The binder covers a patch of strands and loops, edged by short helical segments, on an RlpA-like double-psi beta-barrel domain-containing protein from Steinernema. This surface mixes acidic side chains with prolines, aromatic rings and stretches of exposed backbone.

Target sequence: MFTFLCGVHIEQEQDGDFTYYNDAGFGACGDPIDAATEDLVAVSYEWFSTDEFPNPNNDPVCKNVCVTVSYGGKSITVPVKDKCPSCNKHHLDLSQSAFQQLADLDVGHVYGAKFTFVYCYKNV

The starting design is a 92-residue minibinder: QLSVEDADAVLVTPNGKQIPLSDKDLEKLEKYGLDLTIPGRINVIDPEDDSNWTLWPPKGKQNEGSTKERFEQYKKRYEAVKKFVKEYKKAQ

Co-folded model of the target and the binder:
């Protein structure tokens, strides 16, 4: 396991809550995304190191970082592609496609979840 | 006396401060080309200082159009919000 110096603690499980969004455009990490159809997550602005990386495209939280989200006996792993400027650290804004794997869209806001930052792929 | 909770739309600064937008602000955004009926956050990079600003438009979650069409609409919305942020910063 590699340790990296940013605000993210890899493999440290946290209590959390999640909502969803379905925007299409360029995510804060710089990639084109469609949150209606692609599995991805917007994480709180508090996980970004804005003073060091004012442009979030360059932030380490966007580089090979995924979030594993567990709720209701289900677990998914999705890449960090975006920033949630209104979320506190414990609040994830999942893509609609990711959210639907854990709960009905009608719920809108799910509490009592767990999440962990992980590497999307290991260096080999 | 506009609060964030009562505002139809919010501009978020790079540091996460939420600025409620007035009806006059929304009129400016529309004049710049922003269609307020299209949902979704717009993340803008200010080229002057490389900082990220975000507009949260009025509520509504509609999945309309193909992915390509939605990207083209995002580009138009991006330019409108970028202009709004530039003018907002000048007025500070």

All structures and changes in binding described here come from computer predictions of the interface, and none has been measured. Mutations always refer to the binder, and each variant is compared with the parent, the best design up to that point.

The first variant carries Arg41→Asp, in a binder loop, and is predicted to bind worse. The arginine lies against the target's Tyr21, hydrogen bonds through the backbone with Asp23, and forms salt bridges with Asp23 and Asp93. With aspartate, the complex cannot be placed reliably, plausibly because a negative charge now faces those carboxylates.

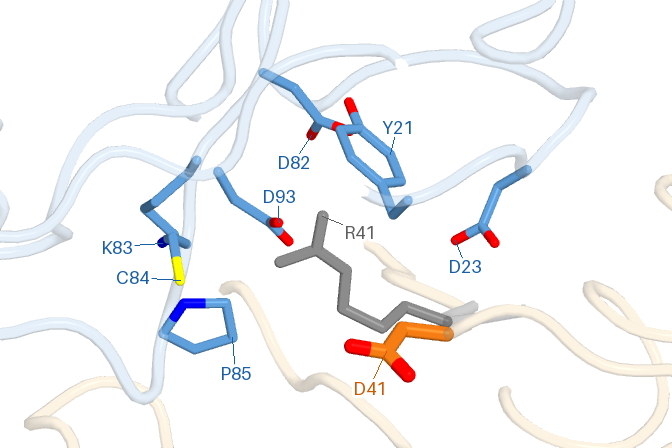
Arg41→Asp, overlaid on the parent's pose near target Tyr21, Asp23 and Asp93, with the old side chain gray, the new one orange and target residues blue. Only one of the repeated predictions is pictured each time, with dashes for its possible hydrogen bonds; a bond that most other predictions lack is treated as absent in the text.

With Gly16→Asn, in the second strand, computed binding goes up. Glycine only grazes the target's Tyr45 and Pro85, whereas asparagine rests on Tyr45 and hydrogen bonds to Lys83. Filling this space seems to outweigh the loss of binder Asn43's bond to target Asp82 and of some contacts with target Asn55. This variant becomes the parent.

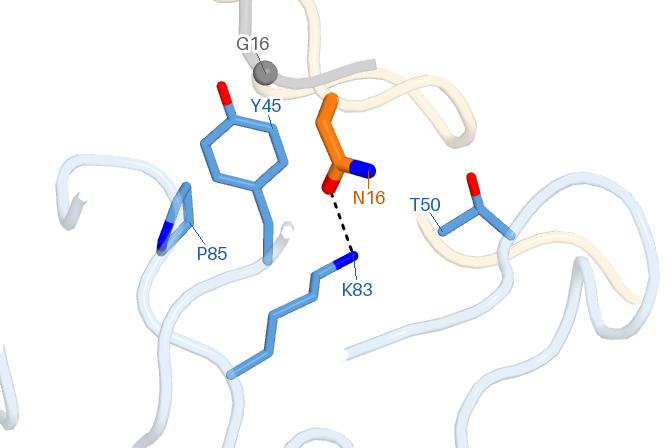
Gly16→Asn beside target Tyr45, Lys83 and Pro85.

The pair Asn52→Ser/Tyr74→Leu, in the fourth strand and second helix, is disfavored by the calculation. Serine keeps asparagine's contact with target Pro56. Leucine still covers target Gly25 and Phe26 but cannot make tyrosine's hydrogen bond to the Phe26 backbone. That bond is a possible cause, though the pair leaves each mutation's share unknown.

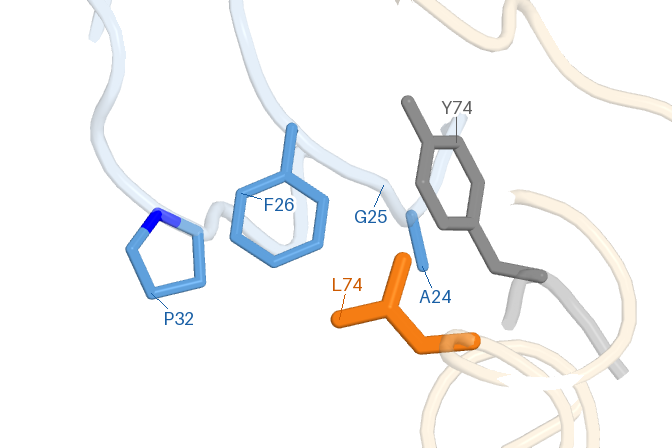
Tyr74→Leu with target Ala24, Gly25, Phe26 and Pro32.

For Asn16→Ile/Arg41→Asn, predicted affinity is much lower. Gone are the asparagine that bonds to target Lys83 and the arginine that, in this parent, pairs with Asp23, Asp82 and Asp93. No dependable pose emerges, and either loss could contribute.

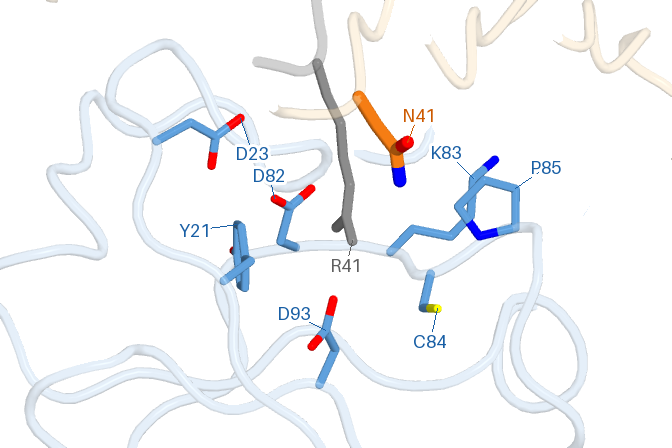
Arg41→Asn among target Tyr21, Asp23, Asp82 and Asp93.

Arg70→Ser, in the second helix, sends computed binding sharply down. Arginine lies over the target's Ala24 and forms a salt bridge with Asp34. Serine is short and uncharged, and the variant has no convincing docked arrangement, which suggests that this charge pair helps hold the helix on the target.

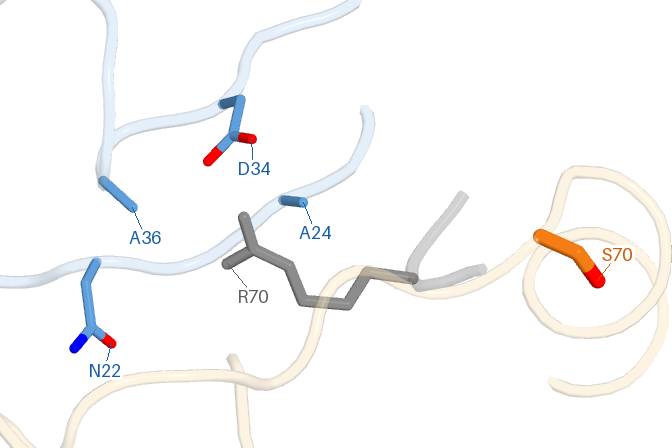
Arg70→Ser, overlaid on the parent's pose near target Asn22, Ala24 and Asp34.

Thr54→Gln/Phe71→Leu is favored by the calculation. On the fourth strand, threonine has no persistent partner in the parent, while the longer glutamine reaches target Pro85. In the helix, phenylalanine covers target Ala24, Pro32 and Ile33, and leucine settles on Gly25 and Pro32. Binder Ile45 and Asp50 also recover their lost contacts with target Asn55. This comparison cannot divide the credit, and both mutations are carried forward.

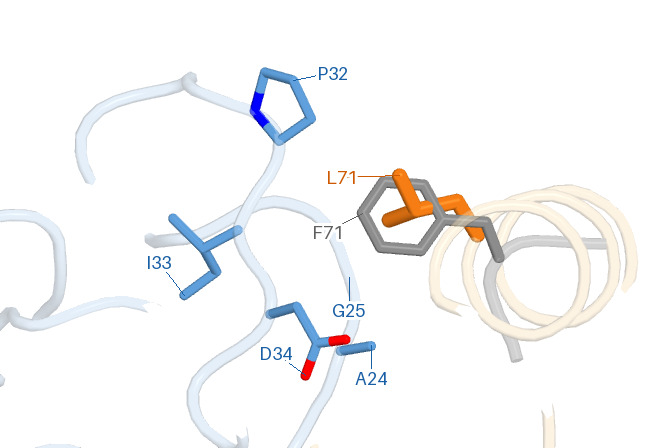
Phe71→Leu against target Ala24, Gly25, Pro32 and Ile33.

Arg41→Ala lowers predicted affinity. Alanine only brushes target Asp23, giving up the salt bridges to Asp23 and Asp93 and the contact with Tyr21. Since alanine adds no negative charge, repulsion alone is unlikely to explain this position: the arginine itself appears to contribute.

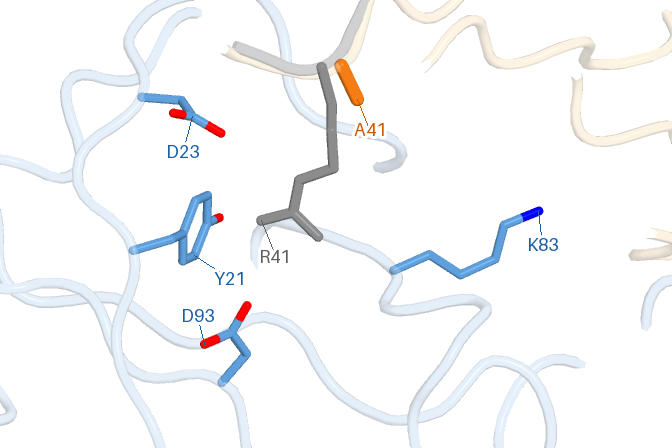
Arg41→Ala facing target Tyr21, Asp23 and Asp93.

Tyr74→Leu, now on its own, is predicted to bind far worse. Leucine again stays on target Gly25 and Phe26 without the hydrogen bond to the Phe26 backbone. Nearby, binder Leu71 slips from Gly25 and Pro32 onto Ala24. Nonpolar contact alone seems insufficient here, and tyrosine's ring and hydroxyl probably help seat the helix.

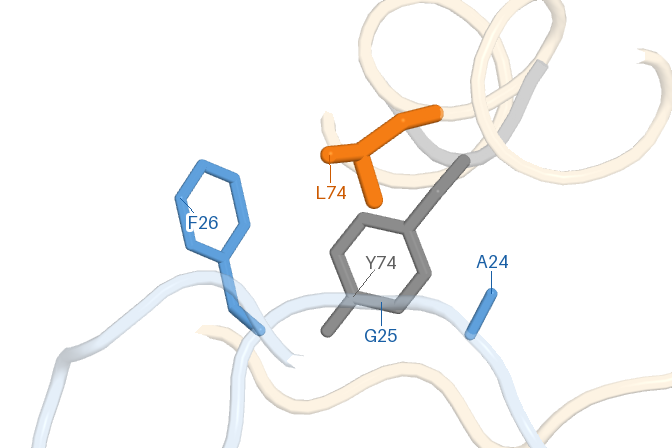
Tyr74→Leu over target Ala24, Gly25 and Phe26.

Computed binding goes down with Thr67→Lys, in the same helix. Threonine both touches and hydrogen bonds to target Asp34. Lysine might be expected to pair with that carboxylate, yet it finds no lasting partner, and binder Arg70 loses its bond to the target's Asn22 backbone. The site seems to suit a short hydrogen bond donor better than a long, flexible cation.

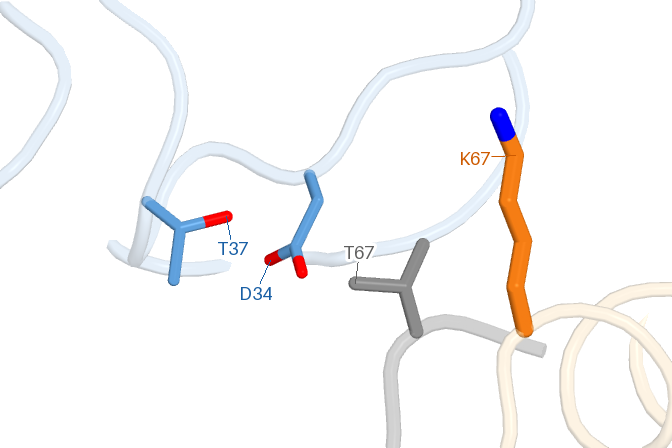
Thr67→Lys near target Asp34 and Thr37.

Arg41→Ile/Tyr74→Pro is strongly disfavored by the calculation, which yields no trustworthy pose. The variant removes both the salt bridges to target Asp23 and Asp93 and the hydrogen bond to the Phe26 backbone. Proline may also distort the helix, but the effects cannot be separated.

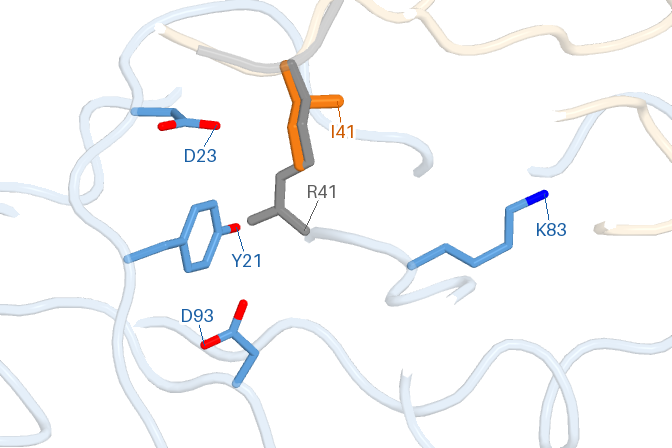
Arg41→Ile, overlaid on the parent's pose near target Tyr21, Asp23 and Asp93.

Ile45→Val, in the third strand, is predicted to bind worse. Both side chains rest on the target's Asn55, so the contacts offer no clear explanation. Valine is one carbon smaller and may simply fill the space less well.

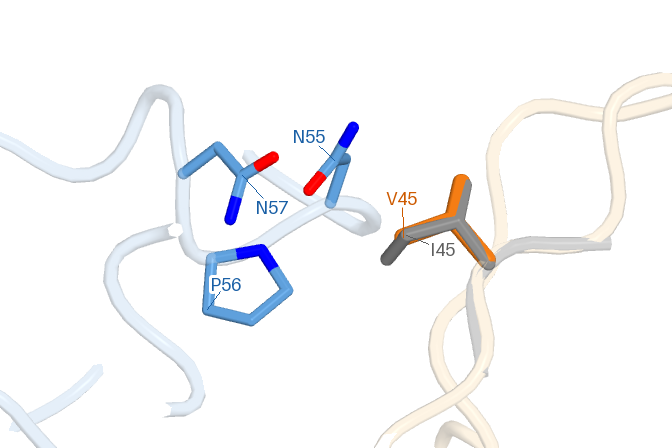
Ile45→Val next to target Asn55, Pro56 and Asn57.

Asn52→Leu leaves predicted affinity about the same. Leucine keeps the contact with target Pro56, loses the hydrogen bond to Lys83, and gains a main-chain bond with target Pro54. Binder Asn43, Gln54 and Gln62 pick up hydrogen bonds too, so the changes may offset one another. The parent keeps its asparagine.

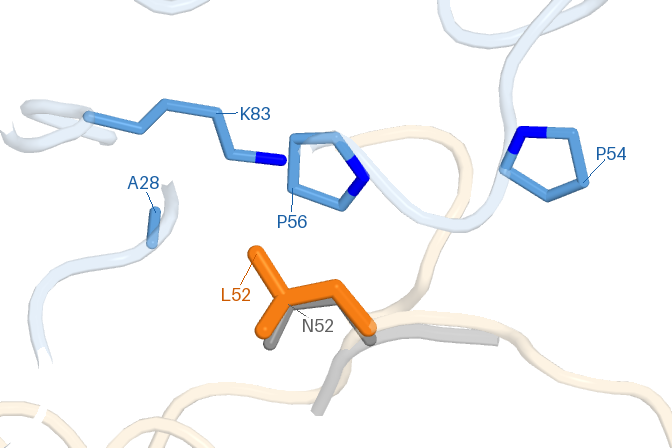
Asn52→Leu with target Pro54, Pro56 and Lys83.

With Asn52→Asp at the same position, predicted affinity is lower. Aspartate stays on target Pro56 and turns the hydrogen bond with Lys83 into a salt bridge, but binder Asn16 loses its own bond to that lysine. The two may compete for Lys83, and a carboxylate may be costly to shield from water here.

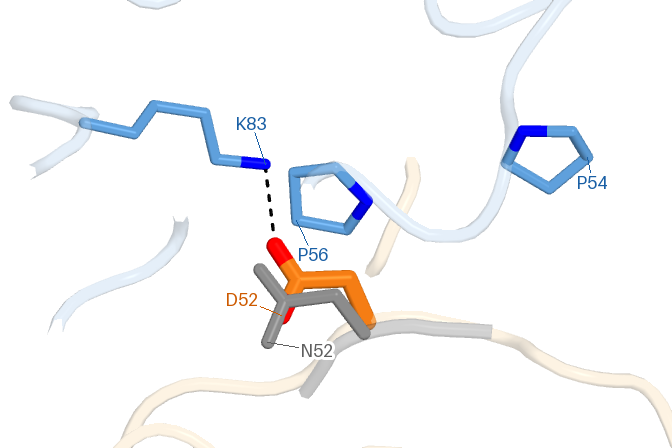
Asn52→Asp with target Pro54, Pro56 and Lys83.

Trp56→Glu, in the fourth strand, is predicted to bind far better. Tryptophan lies on target Pro85 and Ser86, while glutamate touches only Pro85. The gains appear elsewhere: binder Arg41 adds a salt bridge with target Asp82 and a contact with Pro85, and binder Asn43 hydrogen bonds to Asp82. Removing the bulky ring may let these residues seat more closely. This variant is the new parent.

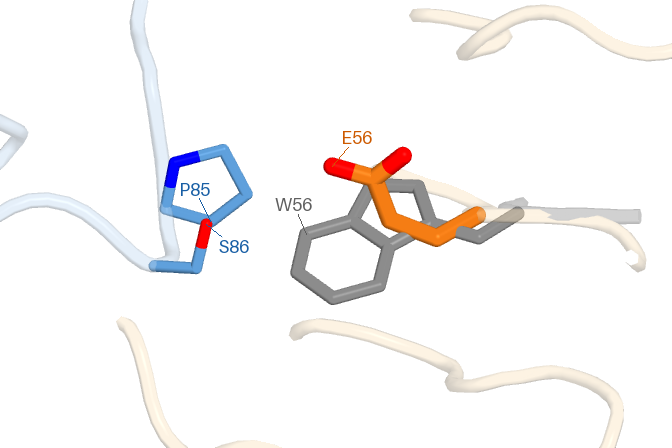
Trp56→Glu beside target Pro85 and Ser86.

Leu71→Phe restores the original helix residue, and computed binding goes down. The ring adds target Ala24 and Ile33 to leucine's contacts with Gly25 and Pro32. However, binder Gln62 loses its hydrogen bond to target Asp23, and Arg70 its bond to the Asn22 backbone. The larger side chain may disturb these neighbors, and in this background leucine is preferred.

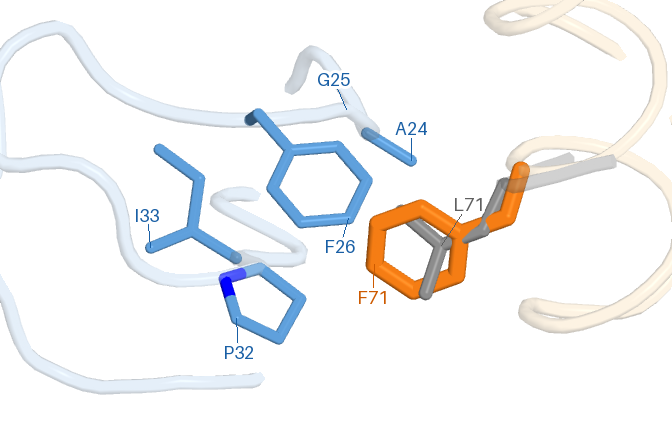
Leu71→Phe against target Ala24, Gly25, Pro32 and Ile33.

For Leu34→Ala, in a binder loop, predicted affinity is much lower. Neither residue makes regular contact with the target, yet the pose shifts, separating binder Ile45 from target Asn55 and breaking Gln62's bond to target Asp23. The effect is presumably indirect, with leucine supporting the binder's own fold.

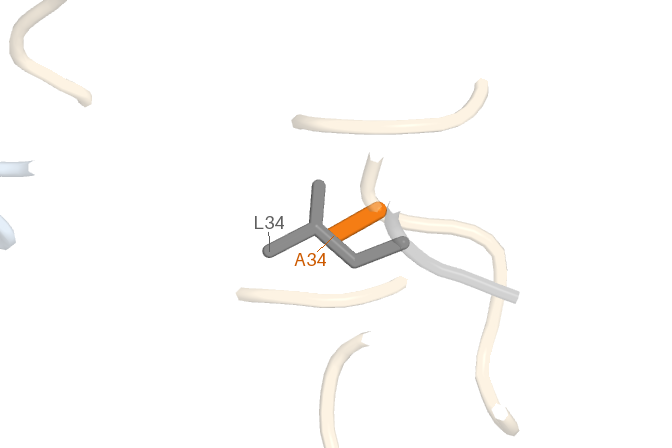
Leu34→Ala, with the parent binder overlaid on the variant's pose and no target residue near enough to draw.

Pro39→Lys, also in a loop, leaves computed binding essentially unchanged. Proline has no stable target partner, whereas lysine hydrogen bonds to target Asn22 and forms a salt bridge with Asp23. Binder Gln62 loses its bond to Asp23, so one interaction may merely replace another. The proline is retained.

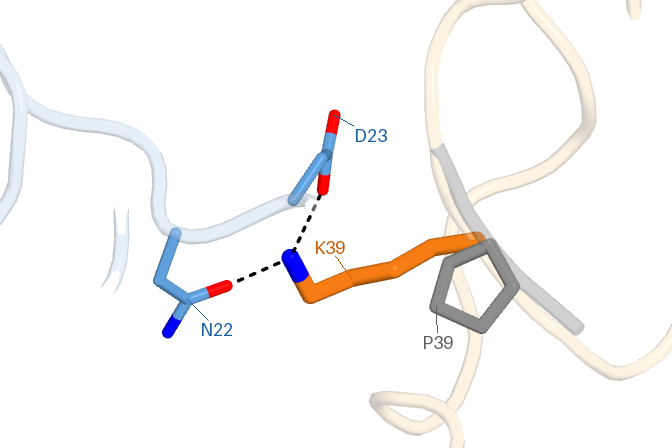
Pro39→Lys near target Asn22 and Asp23.

Combined as Pro39→Lys/Leu71→Phe, these mutations are heavily disfavored by the calculation. Lysine now only skims target Asn22 and Asp23, while phenylalanine covers Ala24, Gly25 and Pro32. The bonds from binder Gln62 to Asp23 and from Arg70 to Asn22 are again missing. The pair seems to incur phenylalanine's cost without lysine's compensating contacts.

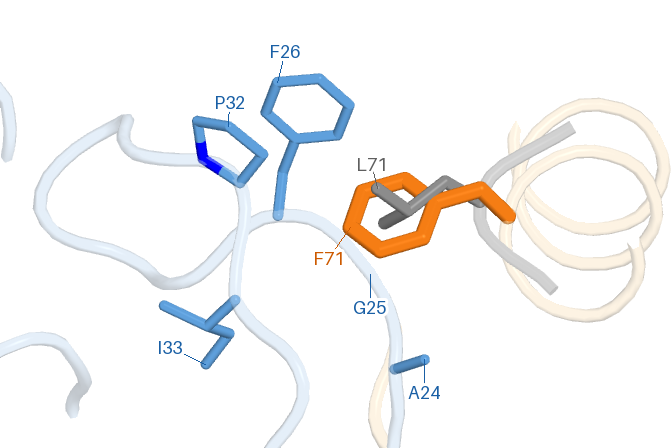
Leu71→Phe in the double mutant, with target Ala24, Gly25 and Pro32.

Arg41→Leu is predicted to bind much worse. In this parent, arginine forms salt bridges with target Asp82 and Asp93, bonds through the backbone with Asp23 and lies on Pro85. Leucine offers bulk without charge and gives no credible pose. As with the other replacements, the likely problem is an acidic pocket left without a positive partner.

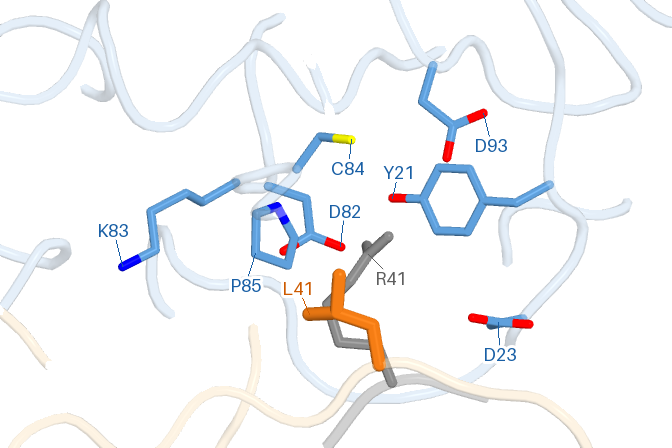
Arg41→Leu, overlaid on the parent's pose near target Asp23, Asp82, Pro85 and Asp93.

The best design overall carries Gly16→Asn/Thr54→Gln/Trp56→Glu/Phe71→Leu. Its predicted affinity is far higher than that of the starting design, and its interface is modelled with confidence.

Final sequence: QLSVEDADAVLVTPNNKQIPLSDKDLEKLEKYGLDLTIPGRINVIDPEDDSNWQLEPPKGKQNEGSTKERLEQYKKRYEAVKKFVKEYKKAQ

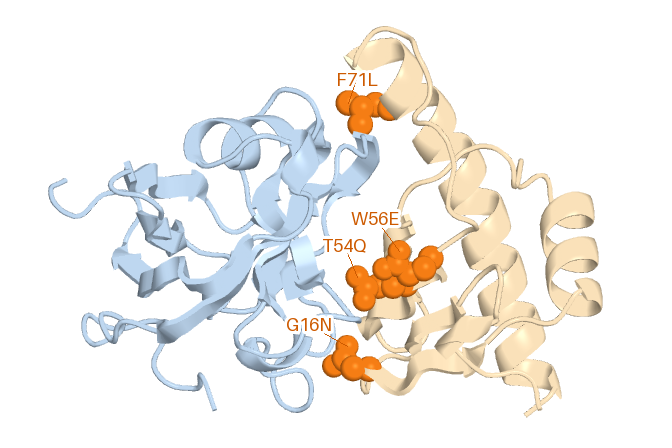
The whole final complex, with the target pale blue, the binder pale orange and side chains that differ from the start shown as orange spheres.

For this target, the predictions favor two arginines facing acidic sites: binder Arg41 among target Asp23, Asp82 and Asp93, and binder Arg70 at target Asp34. Along the helix, they favor a short hydrogen bond donor at position 67 for Asp34, leucine at 71 over target Gly25 and Pro32, and tyrosine at 74 to reach the target's Phe26 backbone.

On the binder's strands, the calculation prefers asparagine at 16 against target Tyr45 and Lys83, isoleucine at 45 on target Asn55, and glutamate over tryptophan at 56 beside target Pro85. Position 52 accepts neutral asparagine or leucine on target Pro56. Gln54 reaches Lys83 and Pro85, although its contribution is never isolated.

The predictions argue against replacing either arginine or Tyr74, against aspartate at 52, lysine at 67 and phenylalanine at 71, and against trimming Ile45 or Leu34, even though the latter stays away from the target. An added salt bridge or a wider footprint does not by itself raise computed binding here, so each new contact should be weighed against the neighboring hydrogen bonds it may displace.